# Recognition of a DUF2750 protein by a minibinder

The target is a DUF2750 domain-containing protein from Alteromonadaceae. Its binding site combines an exposed strand edge, a hydrophobic patch beside a helix, and a rim of acidic side chains.

Target sequence: MSTTPQDRHSLLAQNPEQRSAYLLTALVENKIIWTLVDDDGAMILTTDEEDCIPVWPDEIFAMDWVNDEWSHCRAHSISLDEWQQRWLPGLEEDEIQIALFPLPAEEGLIMAPSEMAEKLGR

The starting minibinder, 91 residues long: SIVNEVKALVKETEAEREAIEKKIDKVPKSDLEKRAELGRELRAVHKEFRRKAKAKLDELIATGNKKNAPKIKEVRRLIGMLGELFFVFPQ

The predicted pose of the binder on its target:
């Protein structure tokens, strides 16, 4: 189901731990997760220490990043099945971490693909 | 100076990136395995740059000199200047 304006406002006020918990629940319930892509592939956030792929529970949050430096990107939906069967193993192989529900002004929690797989499997 | 050393690292890294990006431009988008390999090479170049630049940043921070605050800010900005990275599924 899509995010309402009231839900958006509430979620944007939450801290990284609360947003990550919301995302994991929403992914299981709605069977969908969102990221950003361009013609070359999924976009990576680079930090001082690691490369991360950002993910969100709804298209609207991914689209908040489609401006200025990432104006050429688009939101891309991934089914829970594809996330578990293809994305998580591929990210693990390439040693790319996951940034859960980052905001333009505030980082999200960083999670290894194996840790996320564990949380989603049990 | 440390800031100038980091600027030199940026310039060197940009040249390495450009070389790999030119290789990517020649690979058909359908050749996902080769494009994924080159994407990993780009990420490795960024990782090495971050390692070197972080070492210089740590040196500035370790002095504890508040006069270095503008230099620390500039080094962090330089670390963030490099181009985008991407992930491609190998098939």
């Amino acid at each position: 189901m899509s995010t309402t304006p009231q839900d958006r406002h509430s979620l944007l006020a939450q801290n990284p731990e609360q947003r990550s918990a919301y995302l994991l629940t929403a992914l299981v319930e709605n069977k969908i997760i969102w990221t950003l892509v361009d013609d070359d592939g999924a976009m990576i956030l680079t930090t001082d220490e690691e490369d991360c792929i950002p993910v969100w529970p709804d298209e609207i949050f991914a689209m908040d990043w489609v401006n200025d430096e990432w104006s050429h990107c688009r939101a891309h939906s991934i089914s829970l099945d594809e996330w578990q069967q293809r994305w998580l193993p591929g990210l693990e192989e390439d040693e790319i971490q996951i940034a859960l529900f980052p905001l333009p002004a505030e980082e999200g929690l960083i999670m290894a693909p194996s840790e996320m797989a564990e949380k989603l499997g049990r | 100076s440390i800031v100038n050393e980091v600027k030199a690292l940026v310039k060197e890294t940009e040249a390495e990136r450009e070389a790999i990006e030119k290789k990517i431009d020649k690979v058909p988008k359908s050749d996902l395995e080769k494009r994924a390999e080159l994407g990993r090479e780009l990420r490795a170049v960024h990782k090495e740059f971050r390692r070197k630049a972080k070492a210089k940043l740590d040196e500035l921070i370790a002095t504890g000199n508040k006069k270095n605050a503008p230099k620390i800010k500039e080094v962090r900005r330089l670390i963030g200047m490099l181009g985008e990275l991407f992930f491609v599924f190998p098939q």

All structures and effects on binding described here are computed predictions, not laboratory measurements.

In the starting model, binder Leu85 and Phe87 form backbone hydrogen bonds with target Ile44 and Ala42, pairing strand with strand. Binder Phe87 and Phe89 lie against the target helix around Trp87, while arginines on the binder's second helix reach target Asp40, Asp51 and Asp94. Each mutant is made from, and compared with, the best design so far, called the reference. Mutations always refer to the binder.

## The paired strand and its flanks

Once Leu85→Val is made, the predicted interaction with the target is undermined. In the reference, binder Leu85 both bonds to the backbone of target Ile44 and rests against that residue. Valine generally suits strands, but it is shorter and may not reach as well. The mutant cannot be placed reliably on the target, so this remains an inference. Leucine stays.

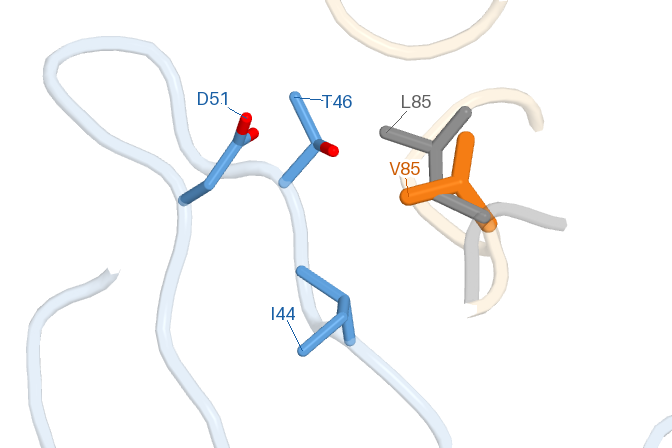
Leu85→Val beside target Ile44, Thr46 and Asp51, with the old side chain in gray, the new one in orange and target residues in blue. Only one of the repeated predictions is pictured each time, with dashes for its possible hydrogen bonds; the text goes by what most predictions agree on, which may be fewer bonds.

Given Lys29→Tyr and Glu84→Trp together, modelled binding drops sharply. Both sit in binder loops: Lys29 forms a salt bridge with target Asp40, and Glu84 lies against target Met43 and hydrogen-bonds to His72, despite the nearby like charge of Asp38. No dependable arrangement emerges for the mutant. Lost polar contacts or added bulk could be responsible, at either position.

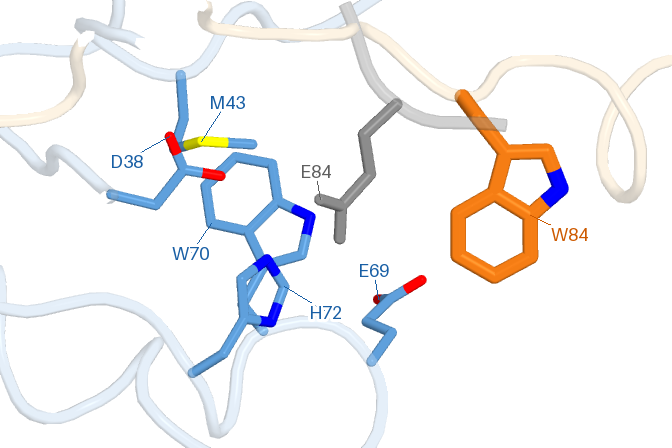
Glu84→Trp, laid onto the reference pose, among target Asp38, Met43, Trp70 and His72.

Arg43→His counts as a heavy loss for predicted binding. From the binder's second helix, Arg43 pairs with target Asp94 and leans on Ile96. Histidine is shorter and mostly uncharged at neutral pH, so it probably does neither job well, although its own contacts are uncertain.

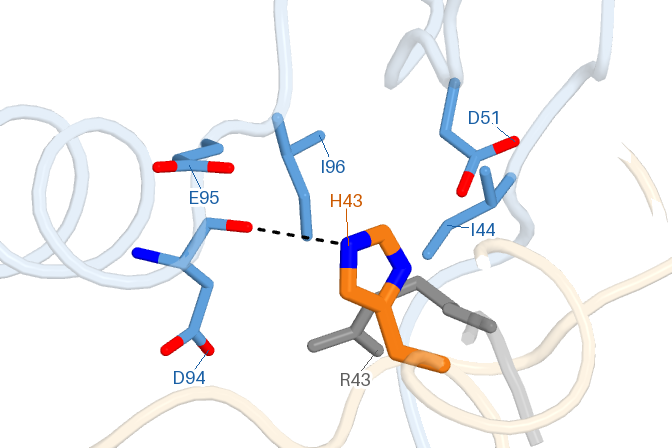
Arg43→His near target Ile44, Asp94 and Ile96.

The pair Arg43→Leu and Phe89→Val is computed to be unfavorable. Leucine cannot keep the salt bridge to target Asp94, and valine shrinks the loop side chain that meets target Arg86 and Trp87. The penalty is milder than with histidine at position 43, but with two changes and no trustworthy placement, the difference cannot be assigned to either.

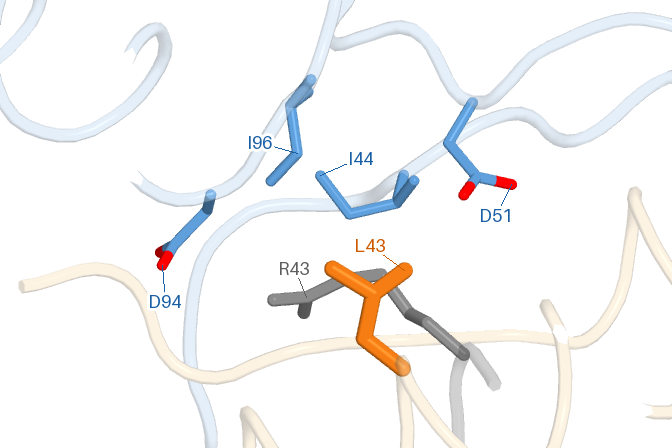
Arg43→Leu with target Ile44, Asp51, Asp94 and Ile96.

Following Glu84→Ile, the complex is expected to be less stable. Isoleucine removes the like charge near target Asp38, but its side chain cannot hydrogen-bond to target His72. The bound geometry is unresolved; plausibly, the polar contact is worth more than the repulsion costs. The starting design remains the reference.

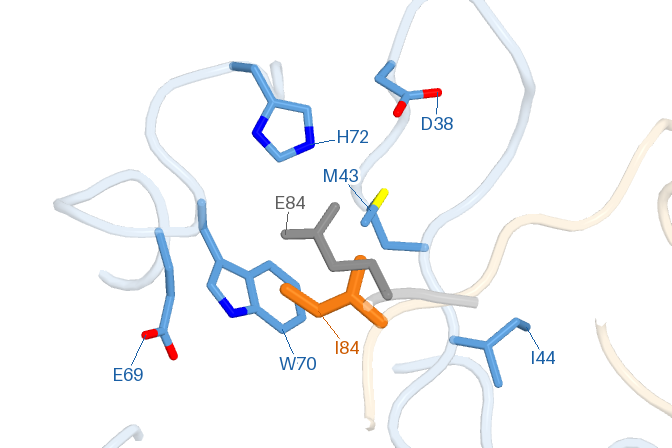
Glu84→Ile amid target Asp38, Met43, Trp70 and His72.

## Around the target helix and strand edge

Once Phe89→Leu is made, the modelled interaction is greatly strengthened. Leucine meets the same target residues as phenylalanine, Arg86 and Trp87. Elsewhere, binder Phe87 gains contact with target Ile53 and binder Lys54 with target Glu49, while binder Arg50 gives up its hydrogen bond to the target Thr47 backbone and its contact with Asp48. The smaller aliphatic side chain may let the binder settle differently, seating Phe87 more fully. This mutant becomes the reference.

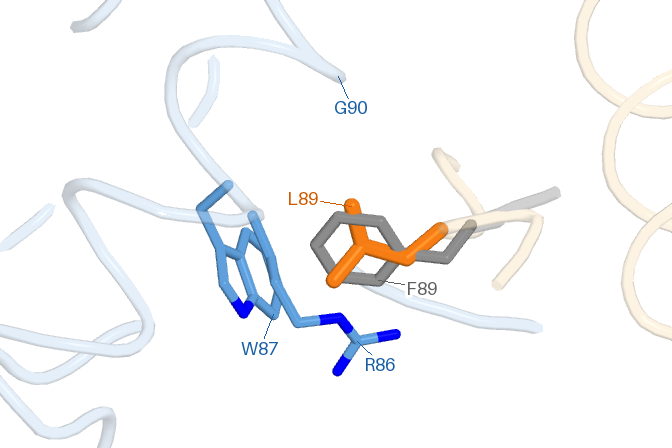
Phe89→Leu against target Arg86, Trp87 and Gly90.

With Arg50→Asp and Glu84→Gln, predicted binding falls steeply. In the new reference, Arg50 on the binder's second helix lies along target Thr46 and forms a salt bridge with Asp51. Aspartate would turn that attraction into repulsion, whereas glutamine at binder position 84 could in principle still bond to target His72. Charge reversal is the likelier cause, but the mutations are not separated and the mutant has no reliable bound position.

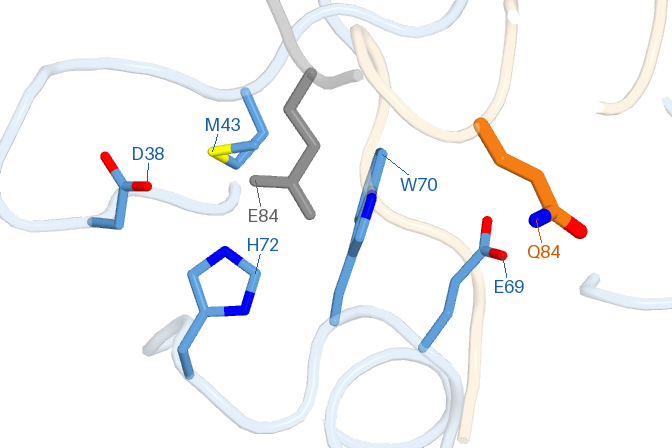
Glu84→Gln, superimposed on the reference pose, near target Asp38, Met43 and His72.

Phe87→Val with Leu89→Tyr amounts to a major setback for computed binding. The ring of binder Phe87 sits among target Ile53, Trp87, Gly90, Leu91, Asp94 and Ile96, and valine would probably leave much of this pocket empty. Tyrosine meanwhile returns a ring to the position facing target Arg86 and Trp87. The model is too uncertain to show the new contacts or divide the blame.

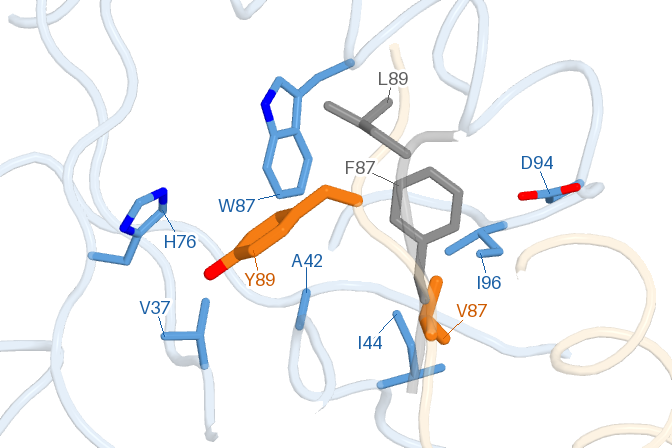
Phe87→Val and Leu89→Tyr with target Ala42, Ile44, Trp87, Asp94 and Ile96.

Leu89→Tyr alone is predicted to be strongly unfavorable. The leucine's contacts with target Arg86 and Trp87 give way to an ill-defined complex. Since phenylalanine also fares much worse than leucine, an aromatic ring seems to fit poorly here. Tyrosine could by itself account for the preceding result, which leaves the separate cost of Phe87→Val unknown.

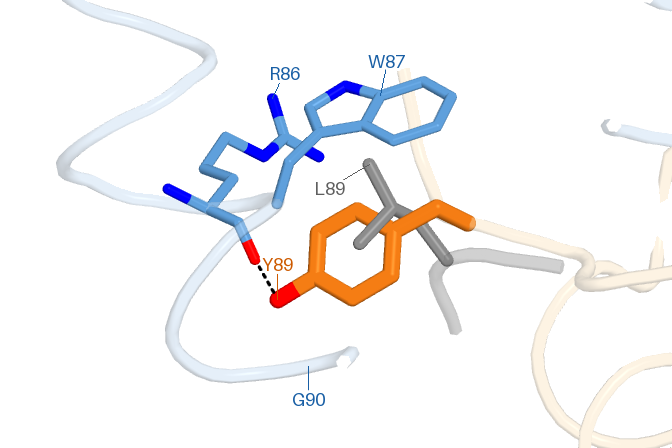
Leu89→Tyr beside target Arg86, Trp87 and Gly90.

## The acidic rim

Following Arg40→Val, the modelled complex is far less stable. Arg40, on the binder's second helix, rests against target Asp94 and shares a salt bridge with it. Valine has neither the reach nor the charge for this, which is the probable explanation, though the mutant's placement is unsettled.

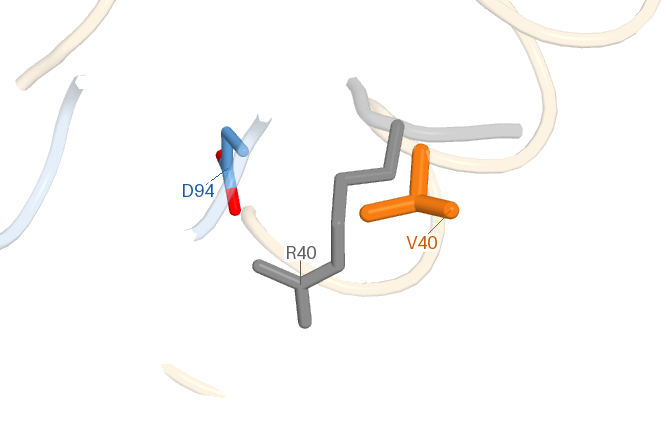
Arg40→Val, overlaid on the reference pose, opposite target Asp94.

Given Phe86→Ser, expected binding drops a long way. This binder strand position faces target Asp40 and Gly41, and serine still touches both. Binder Lys54 loses target Glu49, while binder Lys47 gains a salt bridge with target Glu95 and binder Phe87 a contact with target Ile44. These exchanges do not explain so large a loss; serine may simply cover too little surface.

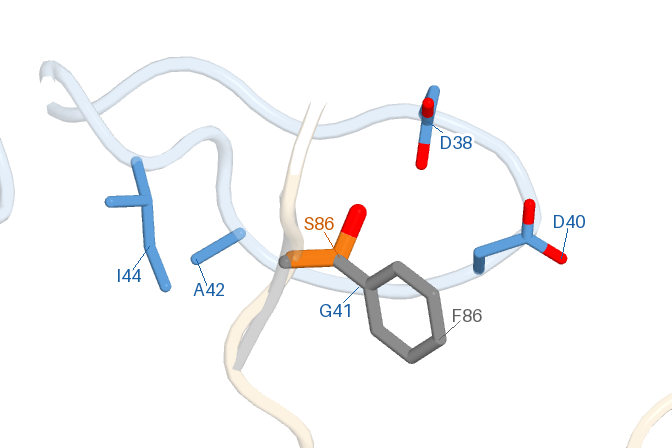
Phe86→Ser next to target Asp38, Asp40 and Gly41.

Val88→Arg is a severe loss for predicted binding. In the loop after the binder strand, Val88 only grazes target Asp40 and Gly41. A positive charge might seem suited to this acidic turn, yet no convincing complex results. The contacts offer no clear reason, although a long side chain might disturb the adjacent strand pairing.

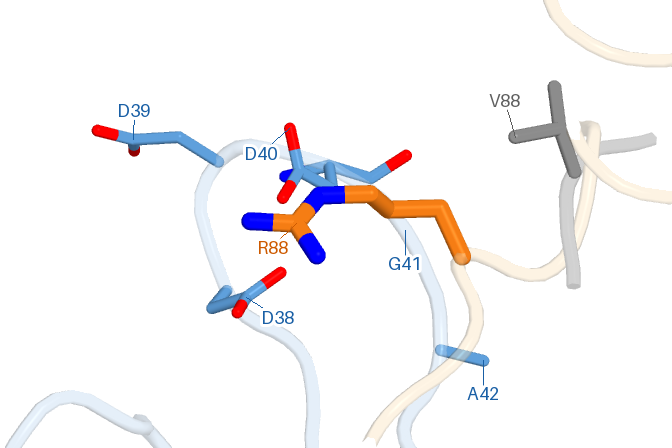
Val88→Arg, laid onto the reference pose, by target Asp38, Asp39, Asp40 and Gly41.

Arg40→Lys with Leu89→Ile has essentially no computed effect on binding. Lysine keeps the charge but only brushes target Asp94, without the salt bridge. Isoleucine retains target Trp87 and exchanges Arg86 for Val37 and Gly41. Binder Pro90 now meets target Arg86 and Trp87, and binder Phe86 loses target Gly41. Gains and losses may cancel, and the reference keeps Arg40 and Leu89.

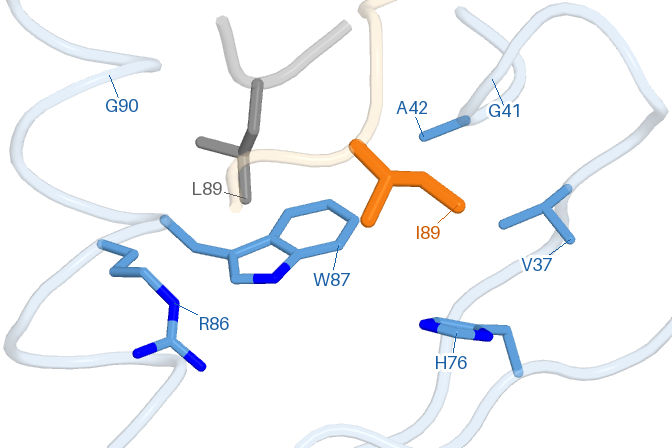
Leu89→Ile among target Val37, Gly41, Arg86 and Trp87.

Following Glu84→Ser and Phe86→Met, the complex is predicted to be much less stable. Serine lacks the hydrogen bond to target His72 and merely skims Met43, Ile44 and Trp70. Methionine keeps target Asp40 but loses Gly41. Among other shifts, binder Phe87 trades target Ile53 for Ile44. Thinner contact along the strand is a reasonable explanation, with neither mutation isolated.

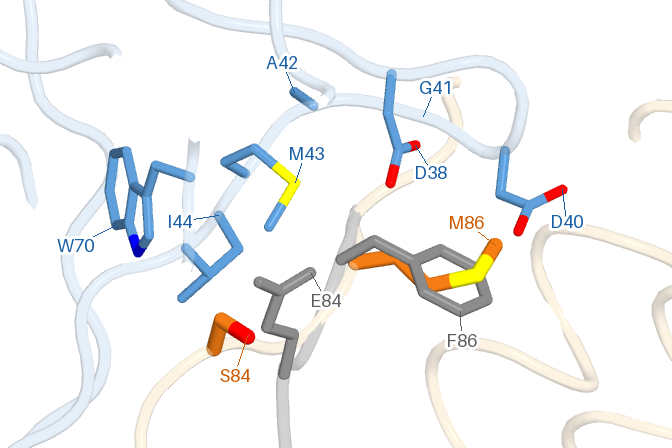
Glu84→Ser and Phe86→Met with target Asp40, Gly41, Met43, Ile44 and Trp70.

Once Arg50→Gln is made, the modelled interaction is badly undermined. Glutamine forms no salt bridge with target Asp51 and scarcely reaches Thr46, which binder His46 now contacts. Binder Lys54 also parts from target Glu49, and binder Phe87 from target Ile53. Together with the earlier aspartate mutant, this suggests that a long, positive side chain here helps position the wider interface.

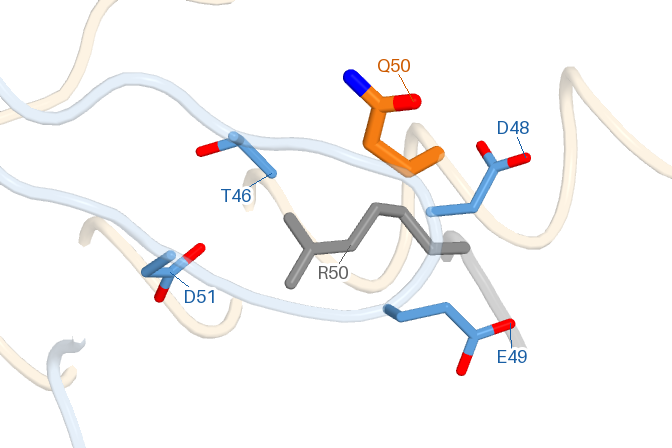
Arg50→Gln near target Thr46, Glu49 and Asp51.

With Gly39→Trp and Phe86→Lys, predicted binding rises. Gly39 on the binder's second helix has no consistent partner, whereas tryptophan reaches target Asp40. Lysine keeps the phenylalanine's contacts with target Asp40 and Gly41, extends to Asp38 and Met43, and forms salt bridges with both aspartates. Binder Arg40 fits less closely against target Asp94 but keeps its salt bridge. Lysine seems well matched, offering a hydrocarbon stem for packing and a charged tip for the acidic turn, though the gain belongs to the pair. Both mutations enter the reference.

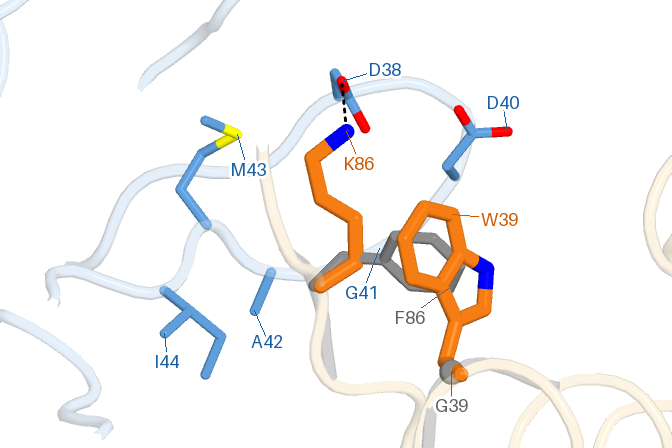
Phe86→Lys and Gly39→Trp around target Asp38, Asp40, Gly41 and Met43.

Arg40→Tyr rates as a large loss for computed binding. Tyrosine lies against target Asp94 but cannot form the salt bridge, and binder Lys86 loses its hold on target Asp40 and Gly41. New salt bridges from binder Lys29, Lys47 and Arg76 to target Asp39, Glu95 and Asp48, respectively, do not compensate. With valine also costly and lysine tolerated in a double mutant, positive charge appears to be what position 40 needs.

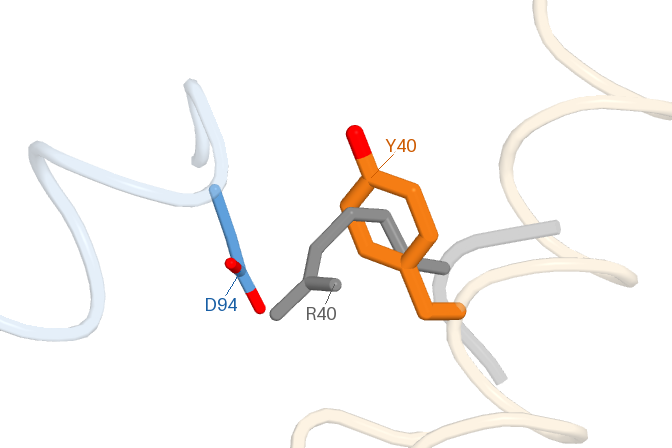
Arg40→Tyr facing target Asp94.

Lys54→Gln with Lys86→Arg is about neutral for predicted binding. On the binder's second helix, glutamine gives up the contact with target Glu49. Arginine keeps the salt bridge to target Asp38 and the contacts with Asp40, Gly41 and Met43, but exchanges the Asp40 salt bridge for a hydrogen bond to His72. Binder Glu84 gains a hydrogen bond to target Trp70 and is no longer close to Asp38. The changes may offset one another, and neither mutation is carried forward.

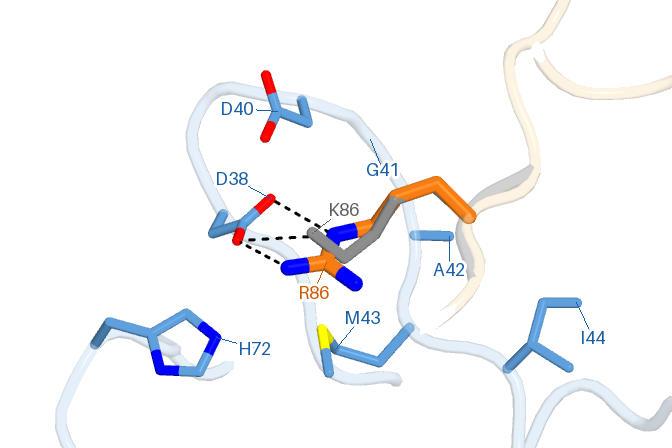
Lys86→Arg among target Asp38, Asp40, Met43 and His72.

## The interface as a whole

The best design of the series carries Gly39→Trp, Phe86→Lys and Phe89→Leu. It is predicted to bind far better than the starting design, and its interface is modelled with confidence.

Its sequence: SIVNEVKALVKETEAEREAIEKKIDKVPKSDLEKRAELWRELRAVHKEFRRKAKAKLDELIATGNKKNAPKIKEVRRLIGMLGELKFVLPQ

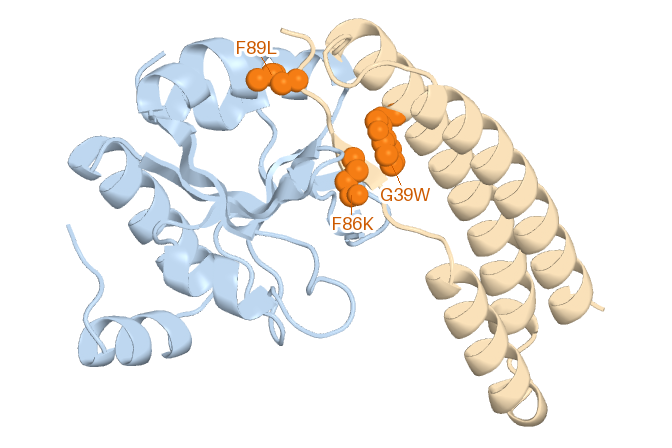
The whole final complex, with the target in pale blue, the binder in pale orange and the side chains of Trp39, Lys86 and Leu89 as orange spheres.

The predictions favor a binder that pairs a short strand with target Ala42 and Ile44 and supports it with well-fitted hydrophobic side chains. Binder position 85 prefers leucine to valine. Binder Phe87 fills the main pocket, although it is never varied alone. Position 89 favors a medium-sized aliphatic residue: leucine, or perhaps isoleucine.

Around this core, the predictions favor long, positive side chains directed at particular acids. Binder Arg40 and Arg43 meet target Asp94, and binder Arg50 meets target Asp51. Lysine or arginine at binder position 86, accompanied by Trp39, suits the target's turn at Asp38 and Asp40. Binder Glu84 is best retained, since every mutant that replaces it fares worse.

The changes to avoid in the binder, by the same predictions, are an aromatic ring at 89, a side chain as small as serine at 86, and loss of positive charge at 40, 43 or 50. Arginine at 88 is also disfavored, so even on this acidic target the value of a positive side chain depends on where it sits.